Nanobody variants against a type 11 methyltransferase domain

A tryptophan marked the binding site, on a β-strand lined otherwise by small and hydrophobic side chains. The target was a methyltransferase type 11 domain-containing protein from a Deltaproteobacteria bacterium, and the binder was a nanobody (VHH). All structures and binding effects here were computed, and none were measured.

Target sequence: MNFGLLHLSSPKTALAEAYRIIRPGGWYGFTIWAPPDKSPGNRIVEEAVKKHANFNVQLPQGPDYFAFGNPEECRTALGKVGFNNKSLVFRSVTVEWKIPTVSFLFESERDAGVRTAAILAAQKPEVNIAIKNQIQRSVYAYAKDDGFVIPFTAHIVAAQAL

Starting nanobody: QVQLVESGGGLVQAGGSLRLSCAVSGRISSNYIVGWFRQAPGKEREFVAGISWSGNFTYVADSAKGRFTISRDNAKNSVYLQMDSLKPEDTALYYCAAGDAGGLLGFPVEPFVDYWGQGTQVTVSS

Predicted structure:
């Protein structure tokens, strides 16, 4: 059984590949972020990027991390590939991420975010600094103990292969 | 061989608190999530809270957010669920559970649980 973020440019192909390698009766699952209005960690980043970034630059097409935002969309996509529609598990959970420094959220998006990293790479240095500073100011409000605790909302999706 | 032993259940009045403990014996990797499911009479078992064995991530179901806190004691290989502001709808059999996350955000679904405890009853009277 494998969990992973659905982040490929062809999500249908990725689901079909998963179905082919999973044995009948086996489970496949993945995690995707809830929309920013329901996920503070994602909202912090999206608001900073929207406020400061110049979107008139060429960017690679990224996956829509929010395409599987409800159970019916998930059931349809998984059913078309061959998973058992009646076995669908769809859960929304709060994930509290403990990070060590105020800058860690910006650095994680810069280094490991697919679309956000591409946006940041296309910006002038002063724009990157402005985005970083706004994210850090927002993270400051989440101080707890020796670090910071940033809440995210994740959708966990699983289904059984036929 | 991993074993999970729950303790701390009991009867409490609404508004009260309980602390559940789950003692983990045997070897468990840092990729595992250890946590709690509960099953109320006539309902399906549902996820309550979990913590990565590394301690970097905690997971909390919406029904428990703000009232329940999960924590880990490395020295005692134990996971605790602090339950505050208890309500009659929190009445359930609480199971400690452990599963290999396999990735970033796995576990809070039953098919990925590798080990279950026997459960401890929590009863909240009105």
């Amino acid at each position: 059984m494998n969990f992973g973020l659905l982040h490929l440019s062809s999500p249908k192909t990725a689901l079909a590949e998963a179905y082919r390698i999973i044995r009948p009766g086996g489970w496949y699952g993945f995690t995707i972020w809830a929309p920013p209005d329901k996920s503070p960690g994602n909202r912090i980043v999206e608001e900073a990027v929207k406020k400061h970034a110049n979107f008139n630059v060429q960017l690679p097409q990224g996956p829509d991390y929010f395409a599987f935002g409800n159970p019916e969309e998930c059931r349809t996509a998984l059913g078309k590939v061959g998973f058992n529609n009646k076995s669908l598990v769809f859960r929304s959970v709060t994930v509290e991420w403990k990070i060590p420094t105020v800058s860690f959220l910006f650095e994680s998006e810069r280094d490991a975010g697919v679309r956000t990293a591409a946006i940041l790479a296309a910006q002038k240095p002063e724009v990157n600094i402005a985005i970083k500073n706004q994210i850090q100011r927002s993270v400051y409000a989440y101080a707890k103990d020796d670090g910071f605790v940033i809440p995210f909302t994740a959708h966990i999706v699983a289904a059984q292969a036929l | 061989q991993v074993q999970l032993v729950e303790s701390g259940g009991g009867l409490v009045q609404a508004g009260g608190s309980l602390r559940l403990s789950c003692a983990v014996s045997g070897r468990i990797s840092s990729n595992y999530i250890v946590g709690w499911f509960r099953q109320a009479p006539g309902k399906e078992r549902e996820f309550v809270a979990g913590i990565s064995w590394s301690g970097n991530f905690t997971y909390v179901a919406d029904s428990a957010k703000g009232r329940f806190t999960i924590s880990r004691d490395n020295a005692k290989n134990s996971v605790y669920l602090q339950m505050d502001s208890l309500k009659p709808e929190d009445t359930a059999l609480y199971y400690c559970a452990a599963g290999d996350a396999g990735g970033l955000l796995g576990f809070p679904v039953e098919p990925f649980v590798d080990y279950w405890g026997q459960g401890t009853q929590v009863t909240v009277s009105s």

Numbering runs sequentially along each chain, with no antibody scheme. In the starting model, binder N56, T58 and V60, in and just after CDR2, made backbone hydrogen bonds with target K98, E96 and T94. CDR3 lay across the neighboring strands, with binder P111 and F112 against that tryptophan, target W27. Each variant was built on the running best and compared with it.

Variant 1. The predicted outcome of L104Y/G106M was a gain in binding. Binder G106 had only grazed target F3, whereas methionine reached target G29, F30 and I156. Y104 made a backbone hydrogen bond to target T31, where leucine had no steady contact. A flexible nonpolar chain plausibly filled the space over the target's glycine, although the two mutations were not tested separately. Both were carried forward.

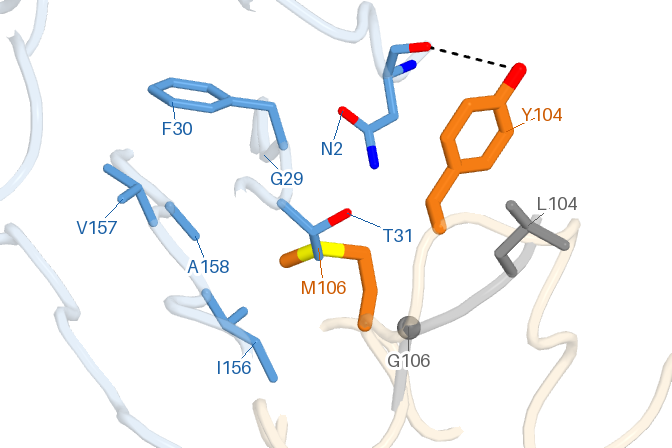
L104Y/G106M near target G29, F30, T31 and I156, with old side chains in gray, new ones in orange and target residues in blue. The close-ups each come from a single predicted structure, whose polar contacts are dashed; the description keeps to bonds found in a majority of the models.

Variant 2. Following Y59R/V109I, the modeled complex was far less stable, and the binder could not be placed reliably. Binder Y59 had rested against target V95, and V109 against target V89. Arginine would bring a charge to a nonpolar contact, while isoleucine adds only one carbon. That made Y59R the likelier cause, and the pair was dropped.

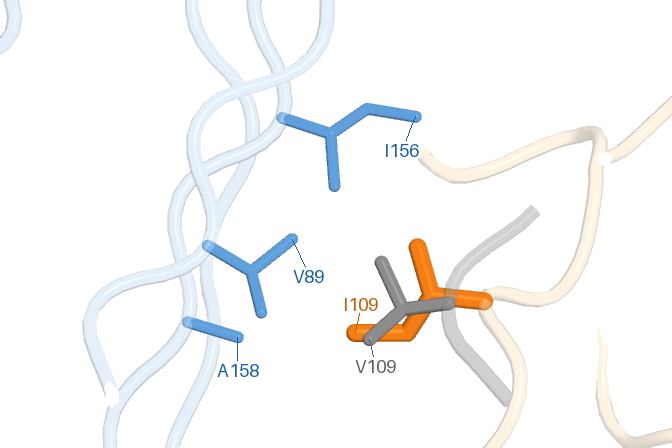
V109I near target V89, I156 and A158, overlaid on the earlier pose.

Variant 3. F57L/Y104R greatly weakened predicted affinity and left no trustworthy pose. Binder F57 had lain against target W97, and Y104 had bonded to target T31 through the backbone. Arginine could in principle keep such a bond, but its charge may have been unwelcome beside the hydrophobic sheet. The share due to F57L was unknown, and neither mutation was kept.

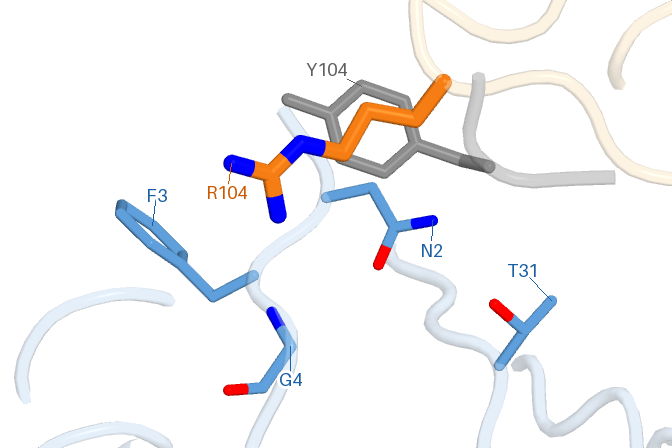
Y104R near target N2, F3 and T31, overlaid on the earlier pose.

Variant 4. When M106F/V109F was modeled, the complex was strongly destabilized and its arrangement became uncertain. Binder M106 had fitted against target G29, F30 and I156, and V109 against target V89. Two rigid rings may have been more than this stretch of CDR3 could accommodate. The running best stood.

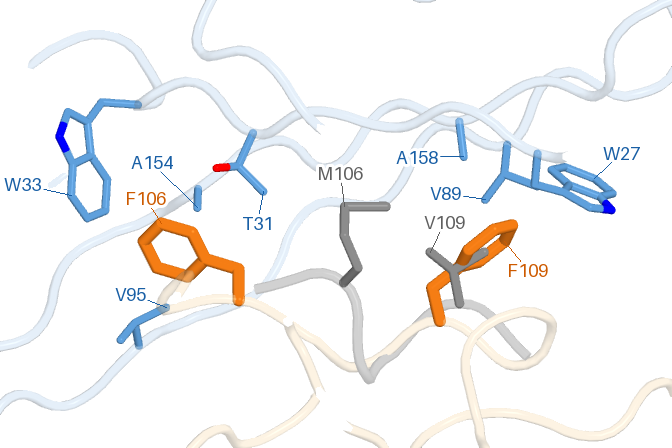
M106F/V109F near target W27, T31, V89 and A158, overlaid on the earlier pose.

Variant 5. The T58D/M106L variant was predicted to perform on par with the running best. Binder D58 kept the backbone pairing with target E96 and traded threonine's additional hydrogen bond for a salt bridge with target K98. L106 still touched target G29 and F30 but no longer I156. Elsewhere, binder F57 gained contact with target V95 and binder P108 a backbone bond to target R91, while binder V60 lost its bond to target T94. Gains and losses apparently cancelled, and the pair was not adopted.

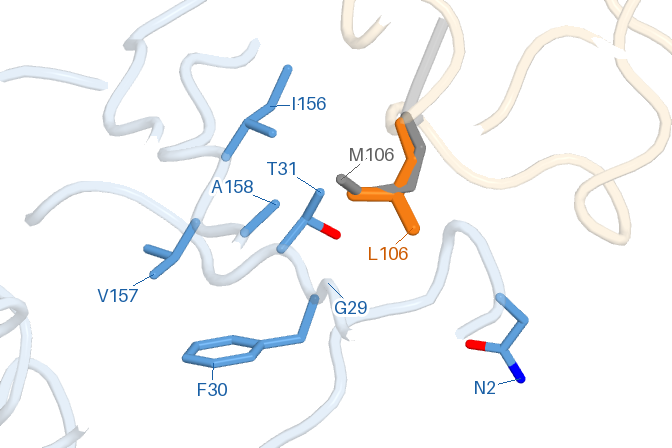
M106L near target G29, F30 and I156.

Variant 6. For the N56D variant, predicted affinity stayed level. Aspartate kept the backbone hydrogen bond to target K98 but formed no salt bridge with it, and binder F57 picked up target V95. Position 56 seemed to act through its main chain, so the added charge bought nothing. N56 was retained.

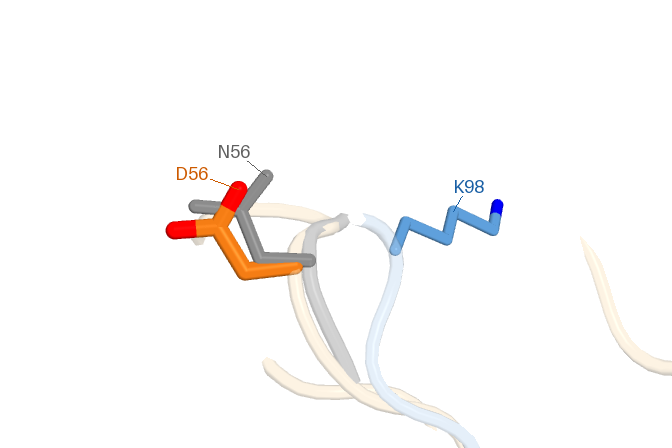
N56D beside target K98.

Variant 7. The computed outcome of T58N/P108V was a gain in binding. Binder N58 preserved threonine's hydrogen bonds to target E96 and also nestled against that residue. V108 touched target V93 and I156, as proline had. Binder G55 gained a backbone bond to target K98, and binder L105 reached target I156. Both segments may have settled closer, though neither mutation could be credited alone. This became the running best.

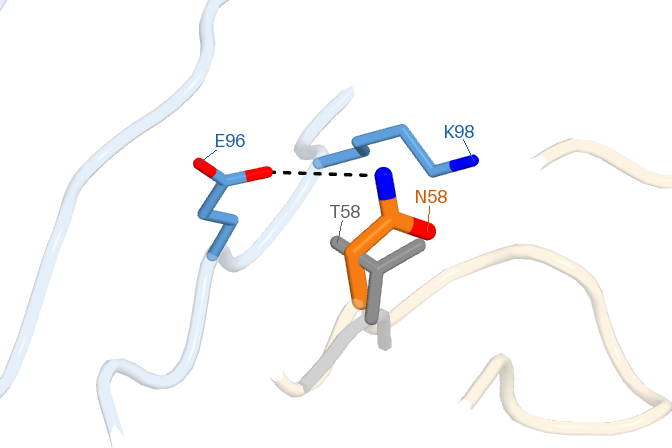
T58N beside target E96 and K98.

Variant 8. Following L105Q, the modeled complex was much less stable, with no dependable placement of the binder. Binder L105 had sat among target F3, T31 and I156. Glutamine is similar in size, but its amide needs hydrogen-bond partners that this largely nonpolar spot probably could not supply. As a single change, it pointed directly to a need for hydrophobicity here. Leucine stayed.

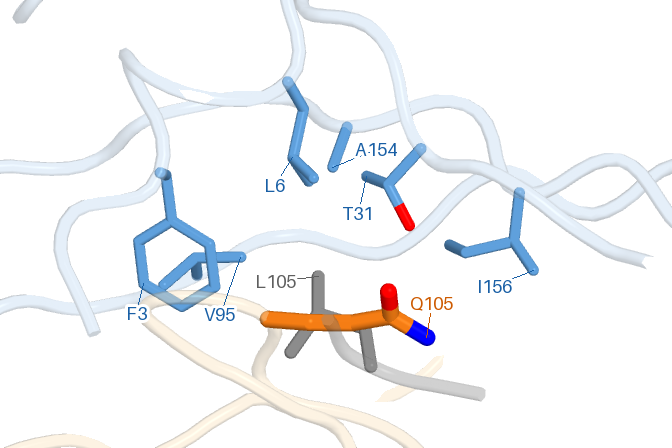
L105Q near target F3, T31 and I156, overlaid on the earlier pose.

Variant 9. P111G/F112I sharply lowered predicted affinity, and no reliable pose emerged. Binder P111 had leaned on target W27, and F112 on target W27 and Y28. The pair removed both rings from this aromatic patch, and glycine probably loosened the loop as well. It was discarded.

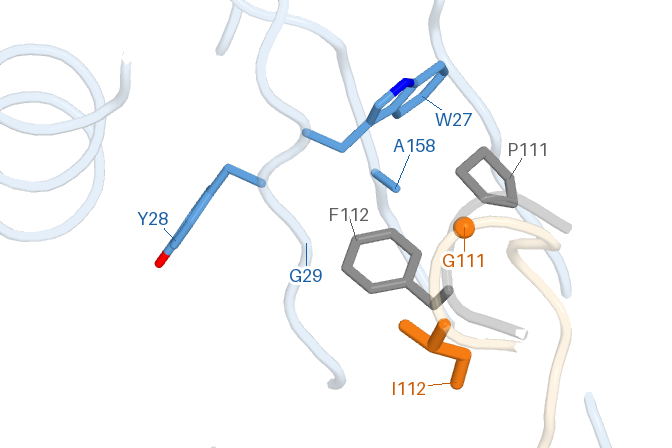
P111G/F112I near target W27, Y28 and G29, overlaid on the earlier pose.

Variant 10. When G55R/F57G was modeled, the complex was severely destabilized and its geometry was left in doubt. Binder G55 had bonded to target K98 through the backbone, and F57 had covered target V95 and W97. Arginine may have been repelled by the lysine, or glycine at 57 may have made the paired strand too flexible. Neither was kept.

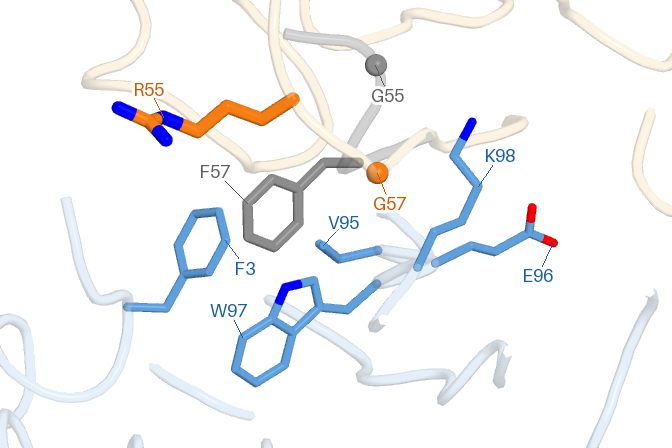
G55R/F57G near target V95, W97 and K98, overlaid on the earlier pose.

Variant 11. The F57P/M106G variant was predicted to perform far worse than the running best, without a credible pose. Glycine removed the side chain that had met target G29, F30 and I156, though the starting design had managed with G106. Proline replaced the ring on target V95 and W97, and its constrained backbone could have distorted the adjacent strand pairing. The running best was unchanged.

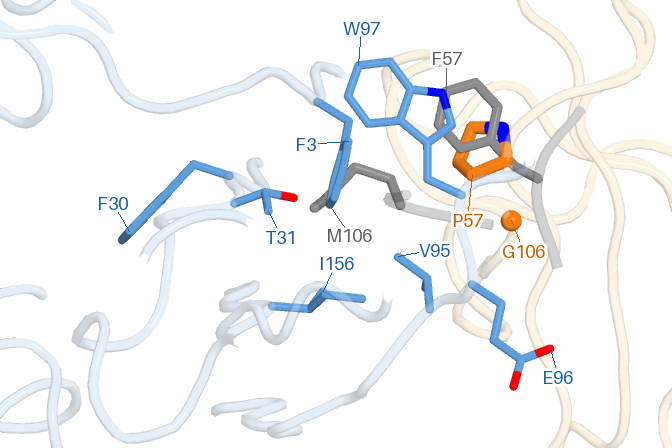
F57P/M106G near target F30, V95, W97 and I156.

Variant 12. For the F112D variant, predicted affinity fell steeply, and the binder's position could not be established. A small carboxylate replaced the ring that had met target W27 and Y28. Aspartate is costly to strip of water and offers little nonpolar surface, which probably explained the loss. F112 was retained.

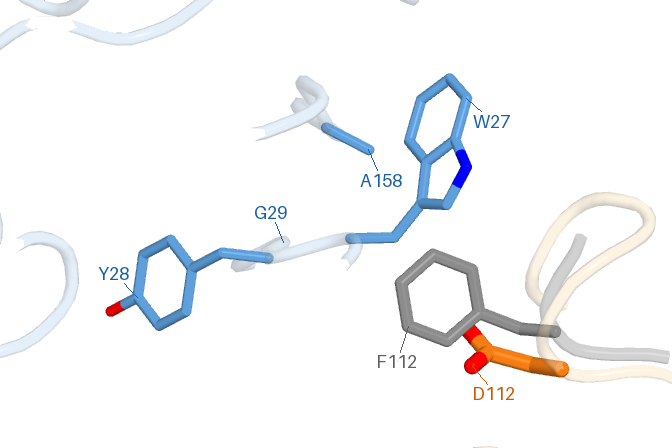
F112D near target W27 and Y28, overlaid on the earlier pose.

Variant 13. The predicted outcome of N58R/V109I was no real change in binding. Binder R58 kept the backbone pairing and formed a salt bridge with target E96, but it also approached the like charge of target K144. Binder G55 lost its bond to target K98. I109 held target V89 and exchanged target A158 for I156. Isoleucine's acceptability here strengthened the case against Y59R in variant 2. The pair was not adopted.

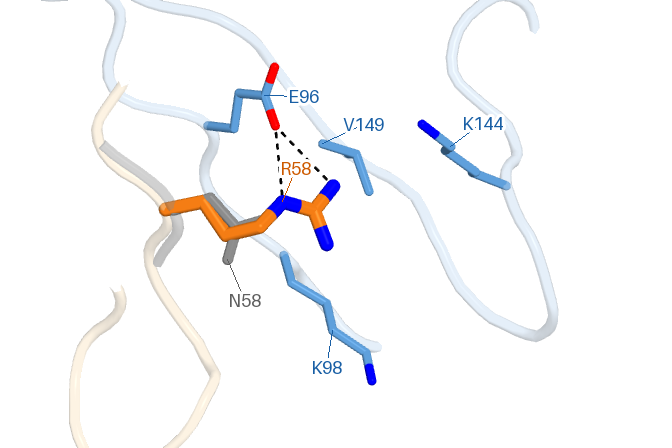
N58R near target E96, K98 and K144.

Variant 14. Following Y104E/F112Y, the modeled complex was far less stable and had no well-defined pose. Binder Y104 had only brushed target N2 and T31, while F112 lay against target W27 and Y28. A charge at 104 had now accompanied two large losses, but the hydroxyl added at 112 could equally have disturbed the aromatic patch. Both were dropped.

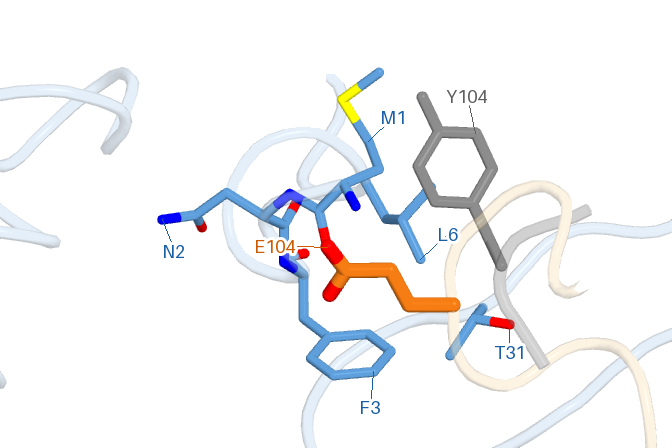
Y104E near target N2, F3 and T31, overlaid on the earlier pose.

Variant 15. F57A improved predicted affinity. Alanine gave up the ring's contacts with target V95 and W97 and only skimmed target V95 and E96, while binder N58 lost a hydrogen bond to target E96. The contacts did not explain the gain. Perhaps a methyl group let the strands settle without glycine's flexibility or proline's constraint. The ring was evidently dispensable, and F57A was carried forward.

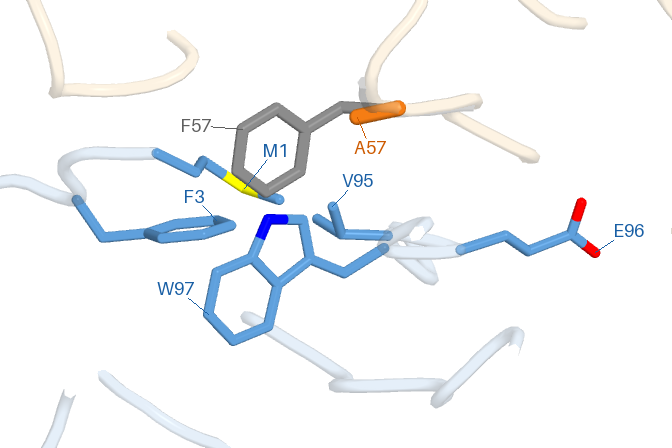
F57A near target V95, E96 and W97.

Variant 16. When A57I/V108M was modeled, the complex was strongly destabilized. Neither new side chain held a steady contact, so position 108 lost target V93 and I156. Binder F47 also left target V93, and binder K65 lost its hydrogen bond and packing with target T94. These wider losses suggested that added bulk had shifted the binder, though either mutation could have been responsible. A57 and V108 stayed.

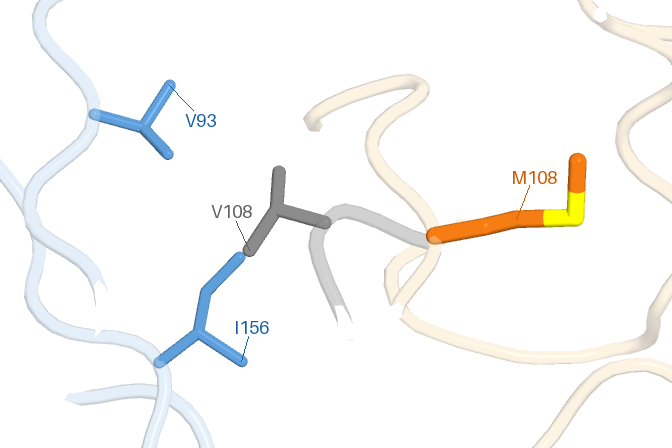
V108M near target V93 and I156.

Variant 17. The N56Y/G103N variant was predicted to perform better than the running best. Binder Y56 kept the same backbone bond to target K98. N103 had no steady contact, where glycine had grazed target N2 and F3, and binder K65 no longer pressed against target T94. No new contact accounted for the gain, which might have reflected loop shape. Both mutations were carried forward.

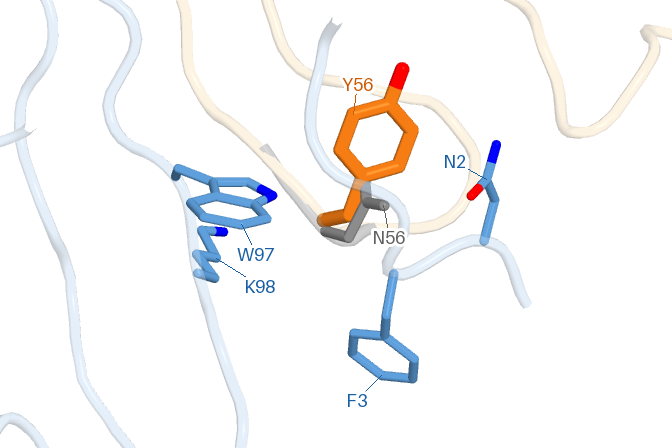
N56Y near target W97 and K98.

Variant 18. For the Y104L/V109F variant, predicted affinity stayed level. Binder L104 lost the backbone bond to target T31 and only lightly met target T31, A154 and I156. F109 kept target A158 but not V89. Binder P111 and F112 both left target W27, and binder K65 lost its bond to target T94. The contacts did not show what offset these losses. The tolerated ring at 109 cast more suspicion on M106F in variant 4. The pair was not adopted.

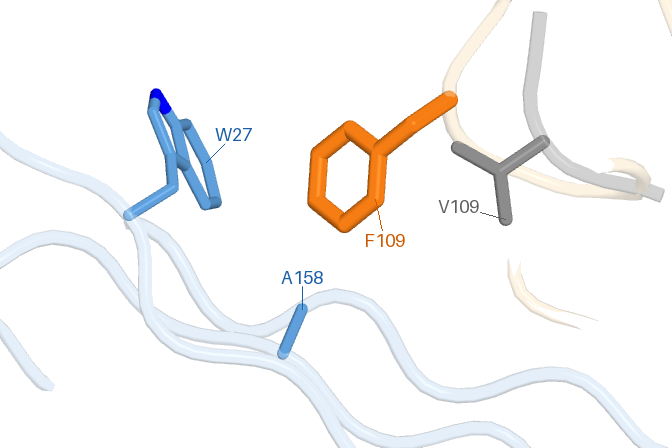
V109F near target W27 and A158, with the old binder overlaid on the new pose.

The best design overall was variant 17, carrying N56Y/F57A/T58N/G103N/L104Y/G106M/P108V. It was predicted to bind far better than the starting nanobody, with a confidently modeled interface.

Final nanobody: QVQLVESGGGLVQAGGSLRLSCAVSGRISSNYIVGWFRQAPGKEREFVAGISWSGYANYVADSAKGRFTISRDNAKNSVYLQMDSLKPEDTALYYCAAGDAGNYLMFVVEPFVDYWGQGTQVTVSS

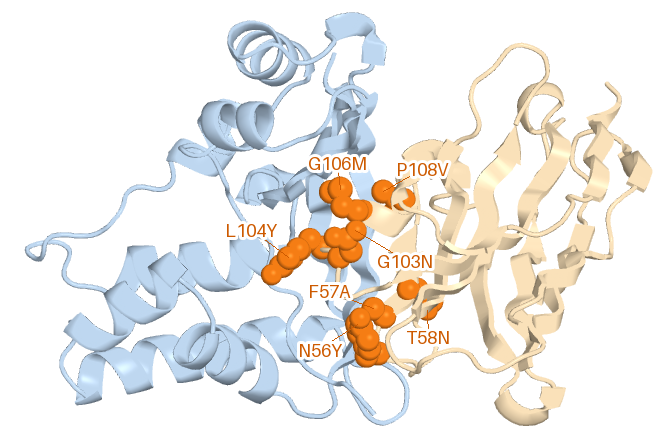
The whole final complex, with the target in pale blue, the binder in pale orange and side chains that differ from the start as orange spheres.

The predictions favored a binder that paired backbone to backbone with target K98, E96 and T94 through positions 56, 58 and 60. Side chains at 56 and 58 could vary, with tyrosine and asparagine in the best design, and variants that added salt bridges from 58 brought no net gain. Alanine was preferred to phenylalanine at 57. Binder F47 and Y59 supplied aromatic cover for target V93 and V95, and binder K65 hydrogen-bonded to target T94.

In CDR3, the predictions favored nonpolar side chains fitted to the sheet: leucine at 105 against target T31 and I156, methionine at 106 over target G29, F30 and I156, and valine at 108 against target V93 and I156. Position 109, near target V89 and A158, accepted hydrophobic residues of several sizes. Position 104 accepted tyrosine or leucine, and P111 and F112 covered target W27 in the best design.

The clearest changes to avoid were a polar amide at 105 and a negative charge at 112, each unfavorable on its own in the models. Charges at 55, 59 or 104, glycine or proline at 57, a ring at 106 and methionine at 108 were also suspect, but each was seen only alongside another mutation.